Biochemist: The site on this Lachnospiraceae Mor transcription activator family protein is largely helical, with arginines beside leucines and tyrosines. How does an antibody Fv cover such a surface when burying charge is costly?

Target: MSYKKADKILPKELLEMIQQYVEGESIYIPRRTEHRRSWGDGTGIRQEIAARNSMLYRDYQDGTDPHRLADKYCLSLKSVQRILLQERRK

Starting Fv: VH: EVQLVQSGAEVKKPGESLKISCKGSGYTFTDHAIGWVRQMPGKGLEWMGDILIDVDDPYYSEKFKVQVTISADKSISTAYLQWSSLKASDTAMYYCARTQNILSGNLAYWGQGTLVTVSS VL: DIVMTQTPLSLSVTPGQPASISCRSSQSLLDPGGKNFLHWYLQKPGQSPQLLIYEASNRFEGVPDRFSGSGSGTDFTLKISRVEAEDVGVYYCMQGIQVPYTFGQGTKVEIK

This is the structural model for those sequences.
Amino acid sequence: MSYKKADKILPKELLEMIQQYVEGESIYIPRRTEHRRSWGDGTGIRQEIAARNSMLYRDYQDGTDPHRLADKYCLSLKSVQRILLQERRK
Amino acid sequence: EVQLVQSGAEVKKPGESLKISCKGSGYTFTDHAIGWVRQMPGKGLEWMGDILIDVDDPYYSEKFKVQVTISADKSISTAYLQWSSLKASDTAMYYCARTQNILSGNLAYWGQGTLVTVSS
Amino acid sequence: DIVMTQTPLSLSVTPGQPASISCRSSQSLLDPGGKNFLHWYLQKPGQSPQLLIYEASNRFEGVPDRFSGSGSGTDFTLKISRVEAEDVGVYYCMQGIQVPYTFGQGTKVEIK
Repeated sequence: MSYKKADKILPKELLEMIQQYVEGESIYIPRRTEHRRSWGDGTGIRQEIAARNSMLYRDYQDGTDPHRLADKYCLSLKSVQRILLQERRK
Repeated sequence: EVQLVQSGAEVKKPGESLKISCKGSGYTFTDHAIGWVRQMPGKGLEWMGDILIDVDDPYYSEKFKVQVTISADKSISTAYLQWSSLKASDTAMYYCARTQNILSGNLAYWGQGTLVTVSS
Repeated sequence: DIVMTQTPLSLSVTPGQPASISCRSSQSLLDPGGKNFLHWYLQKPGQSPQLLIYEASNRFEGVPDRFSGSGSGTDFTLKISRVEAEDVGVYYCMQGIQVPYTFGQGTKVEIK
């Protein structure tokens, strides 16, 4: 299991919200449930993720390959490929 | 080795429900999409839709959107195609197929097909 | 929807002779990354389709080198340099750039 620094992979606003509940500790982030609608409809975090995904797709269209996108956005290759497919289908 | 094994042939009557299955093995099931392809007797291939297994996200061709449900059960590496009420016009061969990768837009590995016959 | 048009729809070939199948799409299949999302499949009699060529020109694993693909944008060609008896079946092109993914009508290849 790899250890990841939250300030390197989370938007600042989300990290600050988490720190209201826990700080200075490691927490387990469970895998997404496939049967749930997006939690927190209309939140600023959802808008930030949508913007990230649009930027990632734009970088792809400008010639950046998926492996480099994974590094740049701190995402797995699988997540990058899924995001690109979902953006293409819009 | 990548294998997709589909459930056996079905003979049904109009109005009956049906759920056919496609079990994947020899790869990480959640890394790929499973697509469904219909071939009516003596006809060509029609892409019906697919499902991104990882996130349980089906996509339907508009032609099939209200006619079928595409789903999966990750715990047993199985994708499903189901009808709530079959029609005689659903008589066809149905193939499942796995993508080369989820971005490839192709169907690299195919199941053996499930023949569905709907008649009175 | 992107319409895929194959020509010819039927082809009868003397063993050992070349064969060529054309596929045209109603829209470009070239993505911004420079890949053509055009794929070729063979369905042998009584069998499932099998992938032959992906992204216009790449042979899939296990596909003999007598099969080759070429083309870009809207015009694509599958060539068989010397047709063998095992090459009999229906060949389909398919676009994978835009959902719904669509196939050509198929080209039946048989030996005369």

Structural biologist: Every structure and outcome here is computed from a modelled interface, with nothing measured. Numbering is sequential along each chain, and residues without a heavy-chain or light-chain label are the target's.

Biochemist: The first round makes heavy-chain D54N, V55K and L103Q. The aspartate pairs with target Lys78, the valine touches Arg82, and the leucine meets Gln81, Leu84 and Leu85. Is affinity intact?

Structural biologist: No, predicted affinity drops sharply, and no reliable pose emerges. Lysine near an arginine and an amide against leucines are both plausible causes.

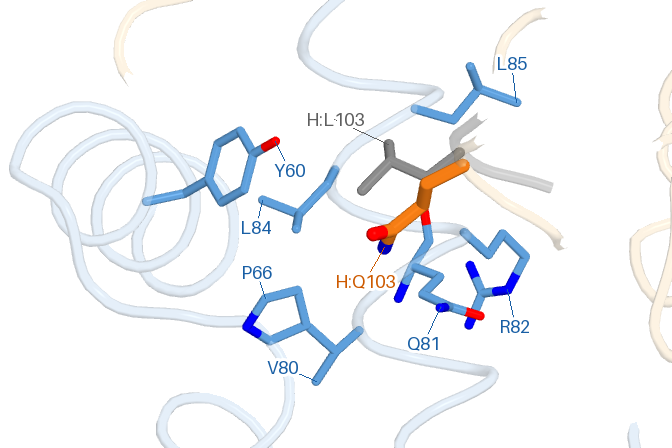
Heavy-chain L103Q overlaid on the earlier pose near Leu84 and Leu85, with the old side chain gray, the new orange and target residues blue. Dashes in these pictures mark polar contacts in a single prediction; the text counts only contacts that most of the models share.

Biochemist: Next come heavy-chain V55L and Y59L with light-chain G96R. The originals touch Arg82, Arg89 and, faintly, Arg88, respectively. Gain, loss or neutral?

Structural biologist: A large predicted loss. The pose is uncertain, though the added arginine may repel the target's own.

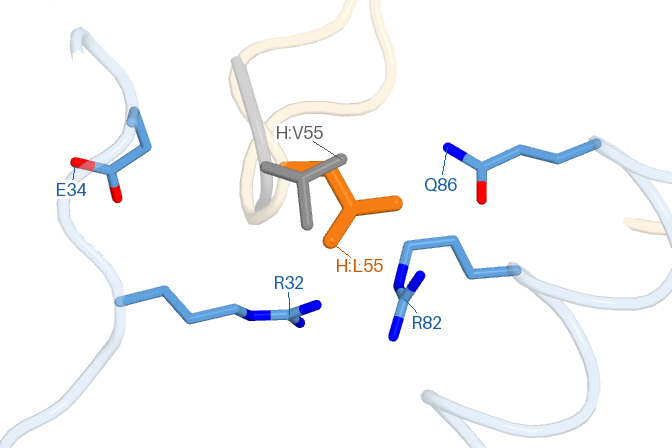
Heavy-chain V55L overlaid on the earlier pose near Arg82 and Gln86.

Biochemist: What is expected of heavy-chain Y59E and I102V? The tyrosine lies against Arg89, the isoleucine against Gln81 and Arg82.

Structural biologist: Likely improved, making this the best design so far. Both replacements keep those contacts, and heavy-chain Asn101 now meets Gln81. Glutamate may suit the positive surroundings even without a salt bridge, but either change could be responsible.

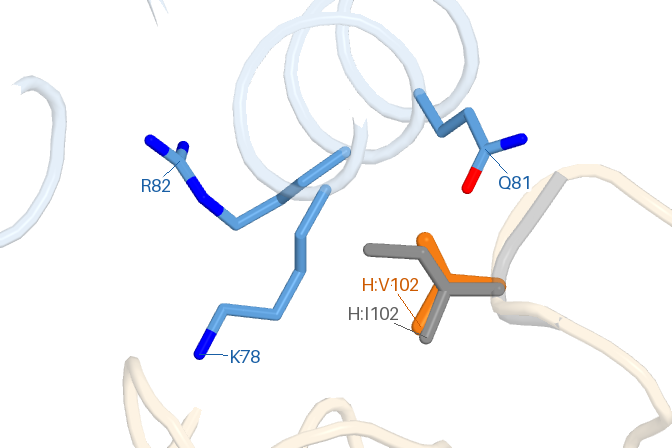
Heavy-chain I102V near Gln81 and Arg82, with the old binder overlaid on the new pose.

Biochemist: On that background, what is the verdict on heavy-chain D54K and L103I with light-chain V99D? The aspartate now only grazes Lys78, the leucine covers Gln81, Leu84 and Leu85, and the valine touches Arg89.

Structural biologist: Unfavorable, with much weaker predicted binding. The lysine pairs with Glu23, the new aspartate pairs with Arg89, and isoleucine additionally reaches Arg88. However, light-chain Asp31 loses its Arg88 salt bridge and light-chain Pro32 leaves Tyr60. Those losses may outweigh the new pairs.

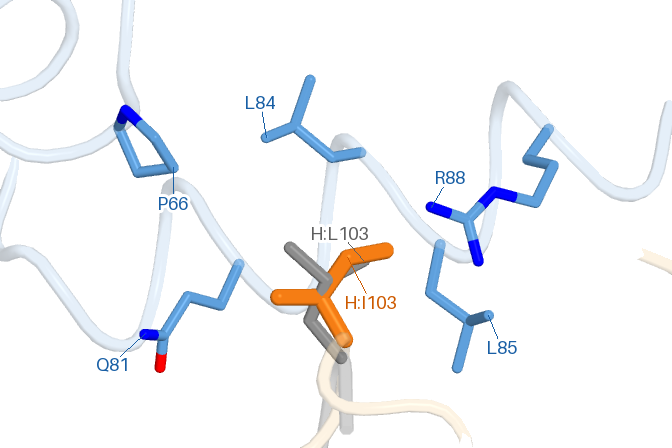
Heavy-chain L103I beside Leu84, Leu85 and Arg88.

Biochemist: Do heavy-chain D50E and light-chain I97E make a stronger partner? The aspartate bridges to Arg89, while the isoleucine skims Arg88.

Structural biologist: No, a weaker one is predicted. The glutamates pair with those arginines, but heavy-chain Asp57 loses its hydrogen bond to Gln86. Perhaps the added salt bridge fails to repay the cost of shedding water.

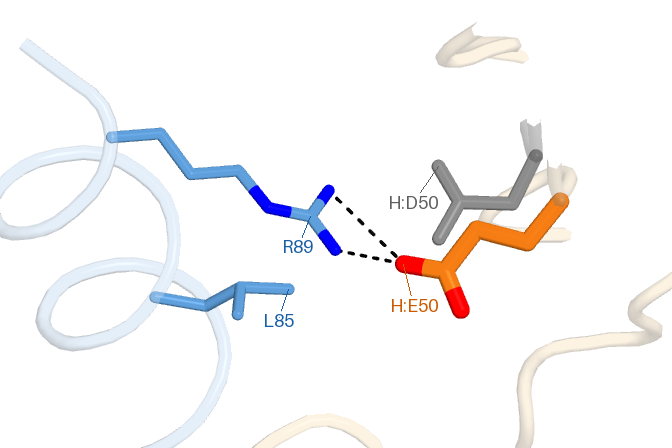
Heavy-chain D50E beside Leu85 and Arg89.

Biochemist: Does affinity survive heavy-chain D54E and L103Y with light-chain V99W? These replace the faint Lys78 contact, the leucine on Leu84 and Leu85, and the valine on Arg89.

Structural biologist: No, computed affinity falls steeply, with no dependable pose. The bulky rings may not fit.

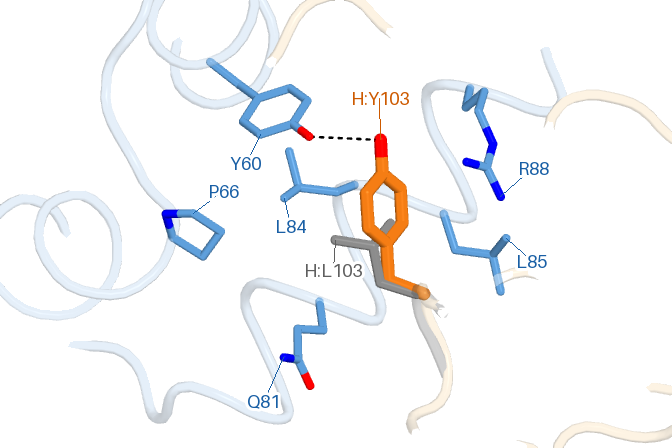
Heavy-chain L103Y among Tyr60, Leu84 and Leu85.

Biochemist: How would you label heavy-chain L52H and V55E with light-chain P32L? The leucine contacts Leu85, the valine Arg82, and the proline Tyr60 and Gln61.

Structural biologist: A large predicted loss. The geometry is unresolved, but histidine may suit Leu85 poorly, or leucine may crowd the proline's place.

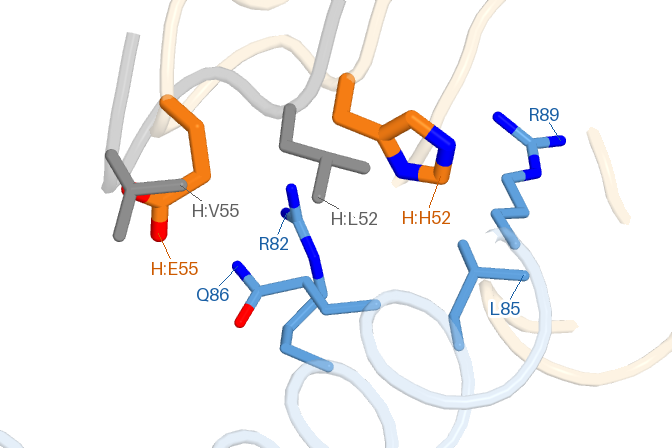
Heavy-chain L52H and V55E near Arg82, Leu85 and Gln86.

Biochemist: What should we expect from heavy-chain D57E and E59Y with light-chain P32G? The aspartate hydrogen-bonds to Gln86, the glutamate touches Arg89, and the proline meets Tyr60 and Gln61.

Structural biologist: Comparable predicted binding, so the changes are not kept. The Gln86 bond and Arg89 contact persist, while glycine only brushes Tyr60, Gln61 and Gly63. These swaps may be tolerated, or their effects may cancel.

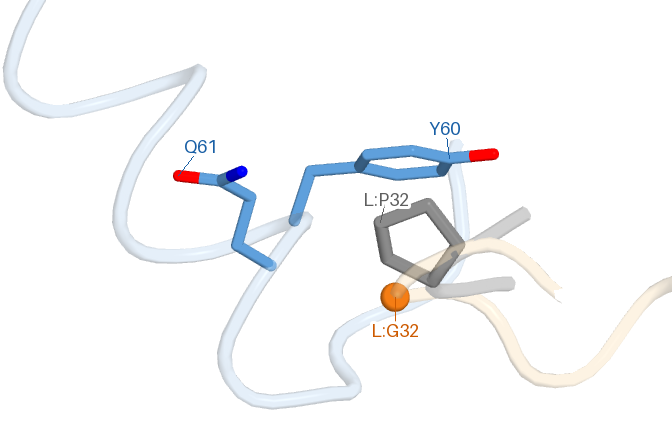
Light-chain P32G beside Tyr60 and Gln61.

Biochemist: And the verdict on heavy-chain D50V and V102S? The aspartate pairs with Arg89, and the valine rests on Gln81 and Arg82.

Structural biologist: Unfavorable: far weaker modelled binding, without a trustworthy pose. Removing the charge partner of Arg89 and shrinking a nonpolar contact could both hurt.

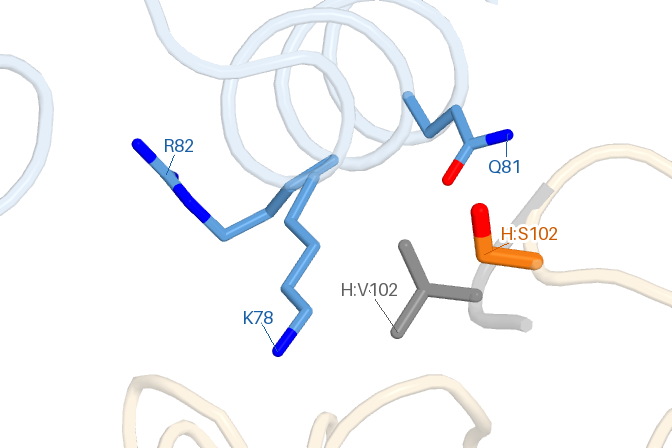
Heavy-chain V102S near Lys78, Gln81 and Arg82.

Biochemist: Do heavy-chain L52W and D57I with light-chain Y101R give a stronger partner? The leucine touches Leu85, while the aspartate and tyrosine hydrogen-bond to Gln86 and Arg89, respectively.

Structural biologist: No, a far weaker one is predicted, and its placement is unclear. Crowding, lost hydrogen bonds and repulsion from Arg89 are all candidates.

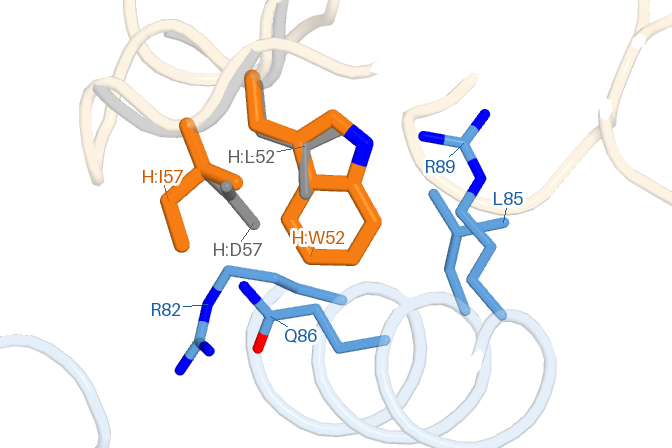
Heavy-chain L52W and D57I overlaid on the earlier pose near Leu85 and Gln86.

Biochemist: Do heavy-chain L52V, D54E and V55D leave affinity intact? The leucine meets Leu85, the aspartate grazes Lys78, and the valine touches Arg82.

Structural biologist: Predicted affinity actually rises, giving a new best design so far. Heavy-chain Asp55 bridges to Arg82 and hydrogen-bonds to Gln86, which heavy-chain Asp57 releases. Heavy-chain Val52 and Glu54 also touch Arg82, and heavy-chain Leu103 settles against Arg88. Engaging Arg82 plausibly outweighs placing the glutamate near target Glu23, though no change is isolated.

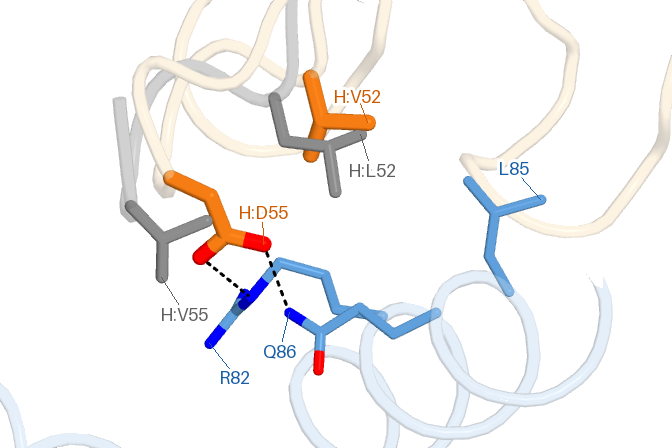
Heavy-chain L52V and V55D beside Arg82, Leu85 and Gln86.

Biochemist: From there, take heavy-chain D50S, N101S and V102I. The aspartate pairs with Arg89, the asparagine touches Gln81, and the valine meets Gln81 and Arg82. Gain, loss or neutral?

Structural biologist: A large computed loss, with no settled pose. The starting design accommodates this isoleucine, so suspicion falls more on the serines, especially the one removing the salt bridge.

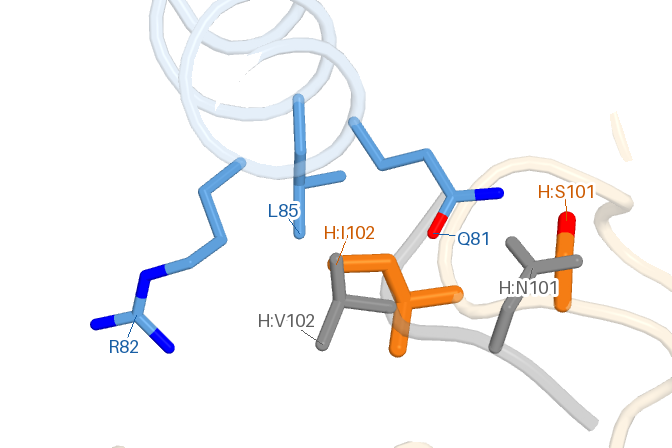
Heavy-chain V102I and N101S near Gln81, Arg82 and Leu85.

Biochemist: What is expected of heavy-chain D31E and E54D with light-chain G96R? The aspartate pairs with Lys78, the glutamate touches Arg82 near Glu23, and the glycine skims Arg88.

Structural biologist: Likely impaired. Heavy-chain Asp54 gains an Arg82 salt bridge, but the new glutamate approaches Glu23 and the new arginine approaches Arg89. Some packing against Gln81, Arg88 and Arg89 also disappears, possibly through like-charge repulsion.

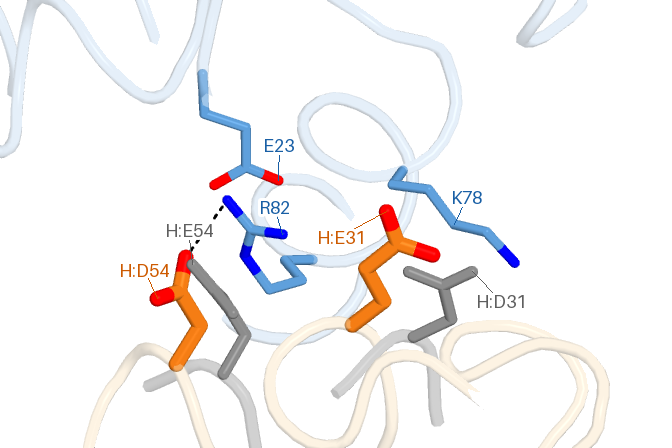
Heavy-chain D31E and E54D among Glu23, Lys78 and Arg82.

Biochemist: Your verdict on heavy-chain D50T and E54D with light-chain V99D? The old aspartate and valine both contact Arg89, and the glutamate lies against Arg82.

Structural biologist: Unfavorable, with much weaker predicted binding. Threonine makes no lasting contact, while light-chain Asp99 pairs with Arg89 and heavy-chain Asp54 with Lys78. The heavy-chain Asp55 bond to Gln86 and the light-chain Asp31 bridge to Arg88 vanish. An acid elsewhere apparently does not replace heavy-chain Asp50.

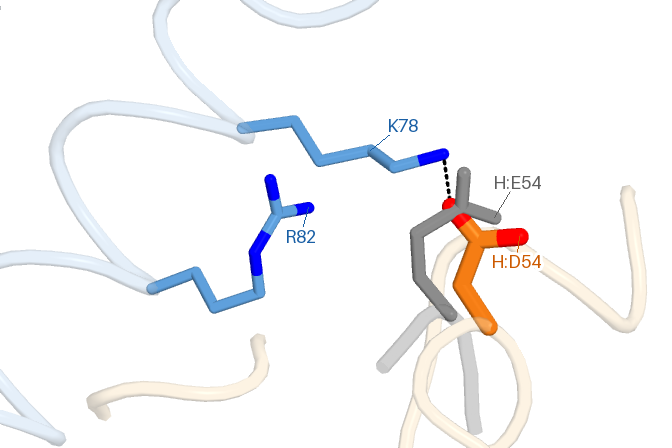
Heavy-chain E54D near Lys78 and Arg82.

Biochemist: Would heavy-chain D55I with light-chain P32Y and F37E make a stronger partner? The aspartate holds Arg82 and Gln86, the proline touches Tyr60 and Gln61, and the phenylalanine lies against Arg88.

Structural biologist: No, a much weaker one is expected. Lacking a credible pose, I can only suggest lost polar bonds, crowding by tyrosine or lost aromatic packing.

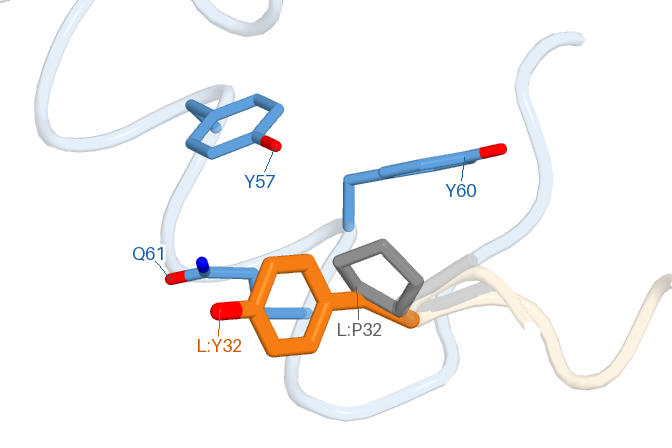
Light-chain P32Y overlaid on the earlier pose near Tyr57, Tyr60 and Gln61.

Biochemist: Is affinity intact after heavy-chain V52L with light-chain D31W and G96A? The valine touches Arg82, the aspartate bonds to Tyr60 and Arg88, and the glycine grazes Arg88.

Structural biologist: Predicted affinity increases, and the changes are kept. Tryptophan lies against Tyr57, Tyr60, Gln61 and Arg88 and hydrogen-bonds to the Tyr60 backbone. The leucine spans Arg82, Leu85 and Gln86, while the backbones of light-chain Ala96 and Ile97 hydrogen-bond to Arg88. Together these may outweigh the lost salt bridges to Arg88 and, from heavy-chain Asp31, to Lys78.

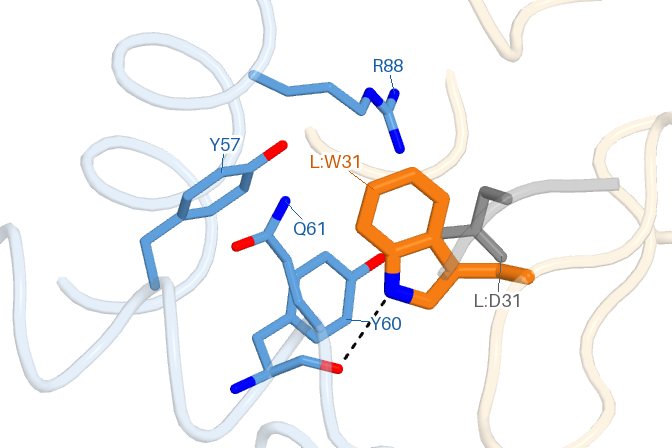
Light-chain D31W among Tyr57, Tyr60, Gln61 and Arg88.

Biochemist: Which design is best overall?

Structural biologist: This last one, with a confidently modelled interface and far better predicted binding than the start. It carries heavy-chain D54E, V55D, Y59E and I102V, plus light-chain D31W and G96A.

Final Fv: VH: EVQLVQSGAEVKKPGESLKISCKGSGYTFTDHAIGWVRQMPGKGLEWMGDILIEDDDPEYSEKFKVQVTISADKSISTAYLQWSSLKASDTAMYYCARTQNVLSGNLAYWGQGTLVTVSS VL: DIVMTQTPLSLSVTPGQPASISCRSSQSLLWPGGKNFLHWYLQKPGQSPQLLIYEASNRFEGVPDRFSGSGSGTDFTLKISRVEAEDVGVYYCMQAIQVPYTFGQGTKVEIK

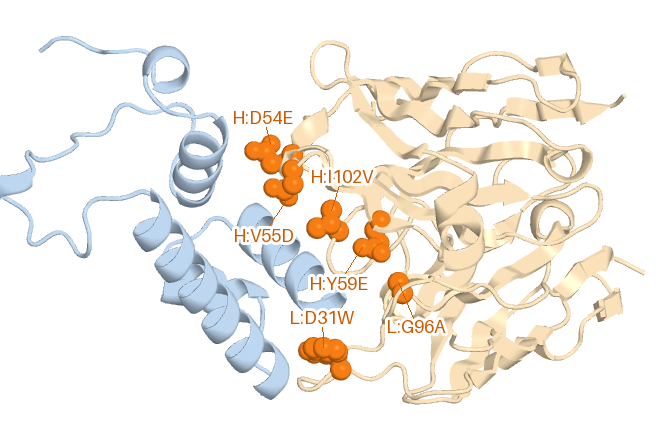
The final complex, with the target pale blue, the binder pale orange and side chains that differ from the start as orange spheres.

Biochemist: So what does this target want?

Structural biologist: The predictions favor precisely placed short acids: heavy-chain Asp50 for Arg89, and heavy-chain Asp55 for Arg82 and Gln86. They favor aliphatic cover, with heavy-chain Leu103 on Leu84 and Leu85, heavy-chain Val102 on Gln81, and leucine or valine at heavy-chain position 52. Around Tyr60 and Arg88, they favor aromatic light-chain Trp31 together with backbone hydrogen bonds.

Because the changes come in groups, each preference is an inference. The predictions argue against adding positive charge near the arginines, putting polar or bulky residues at heavy-chain positions 52 and 103, and gaining salt bridges at the expense of the surrounding contacts.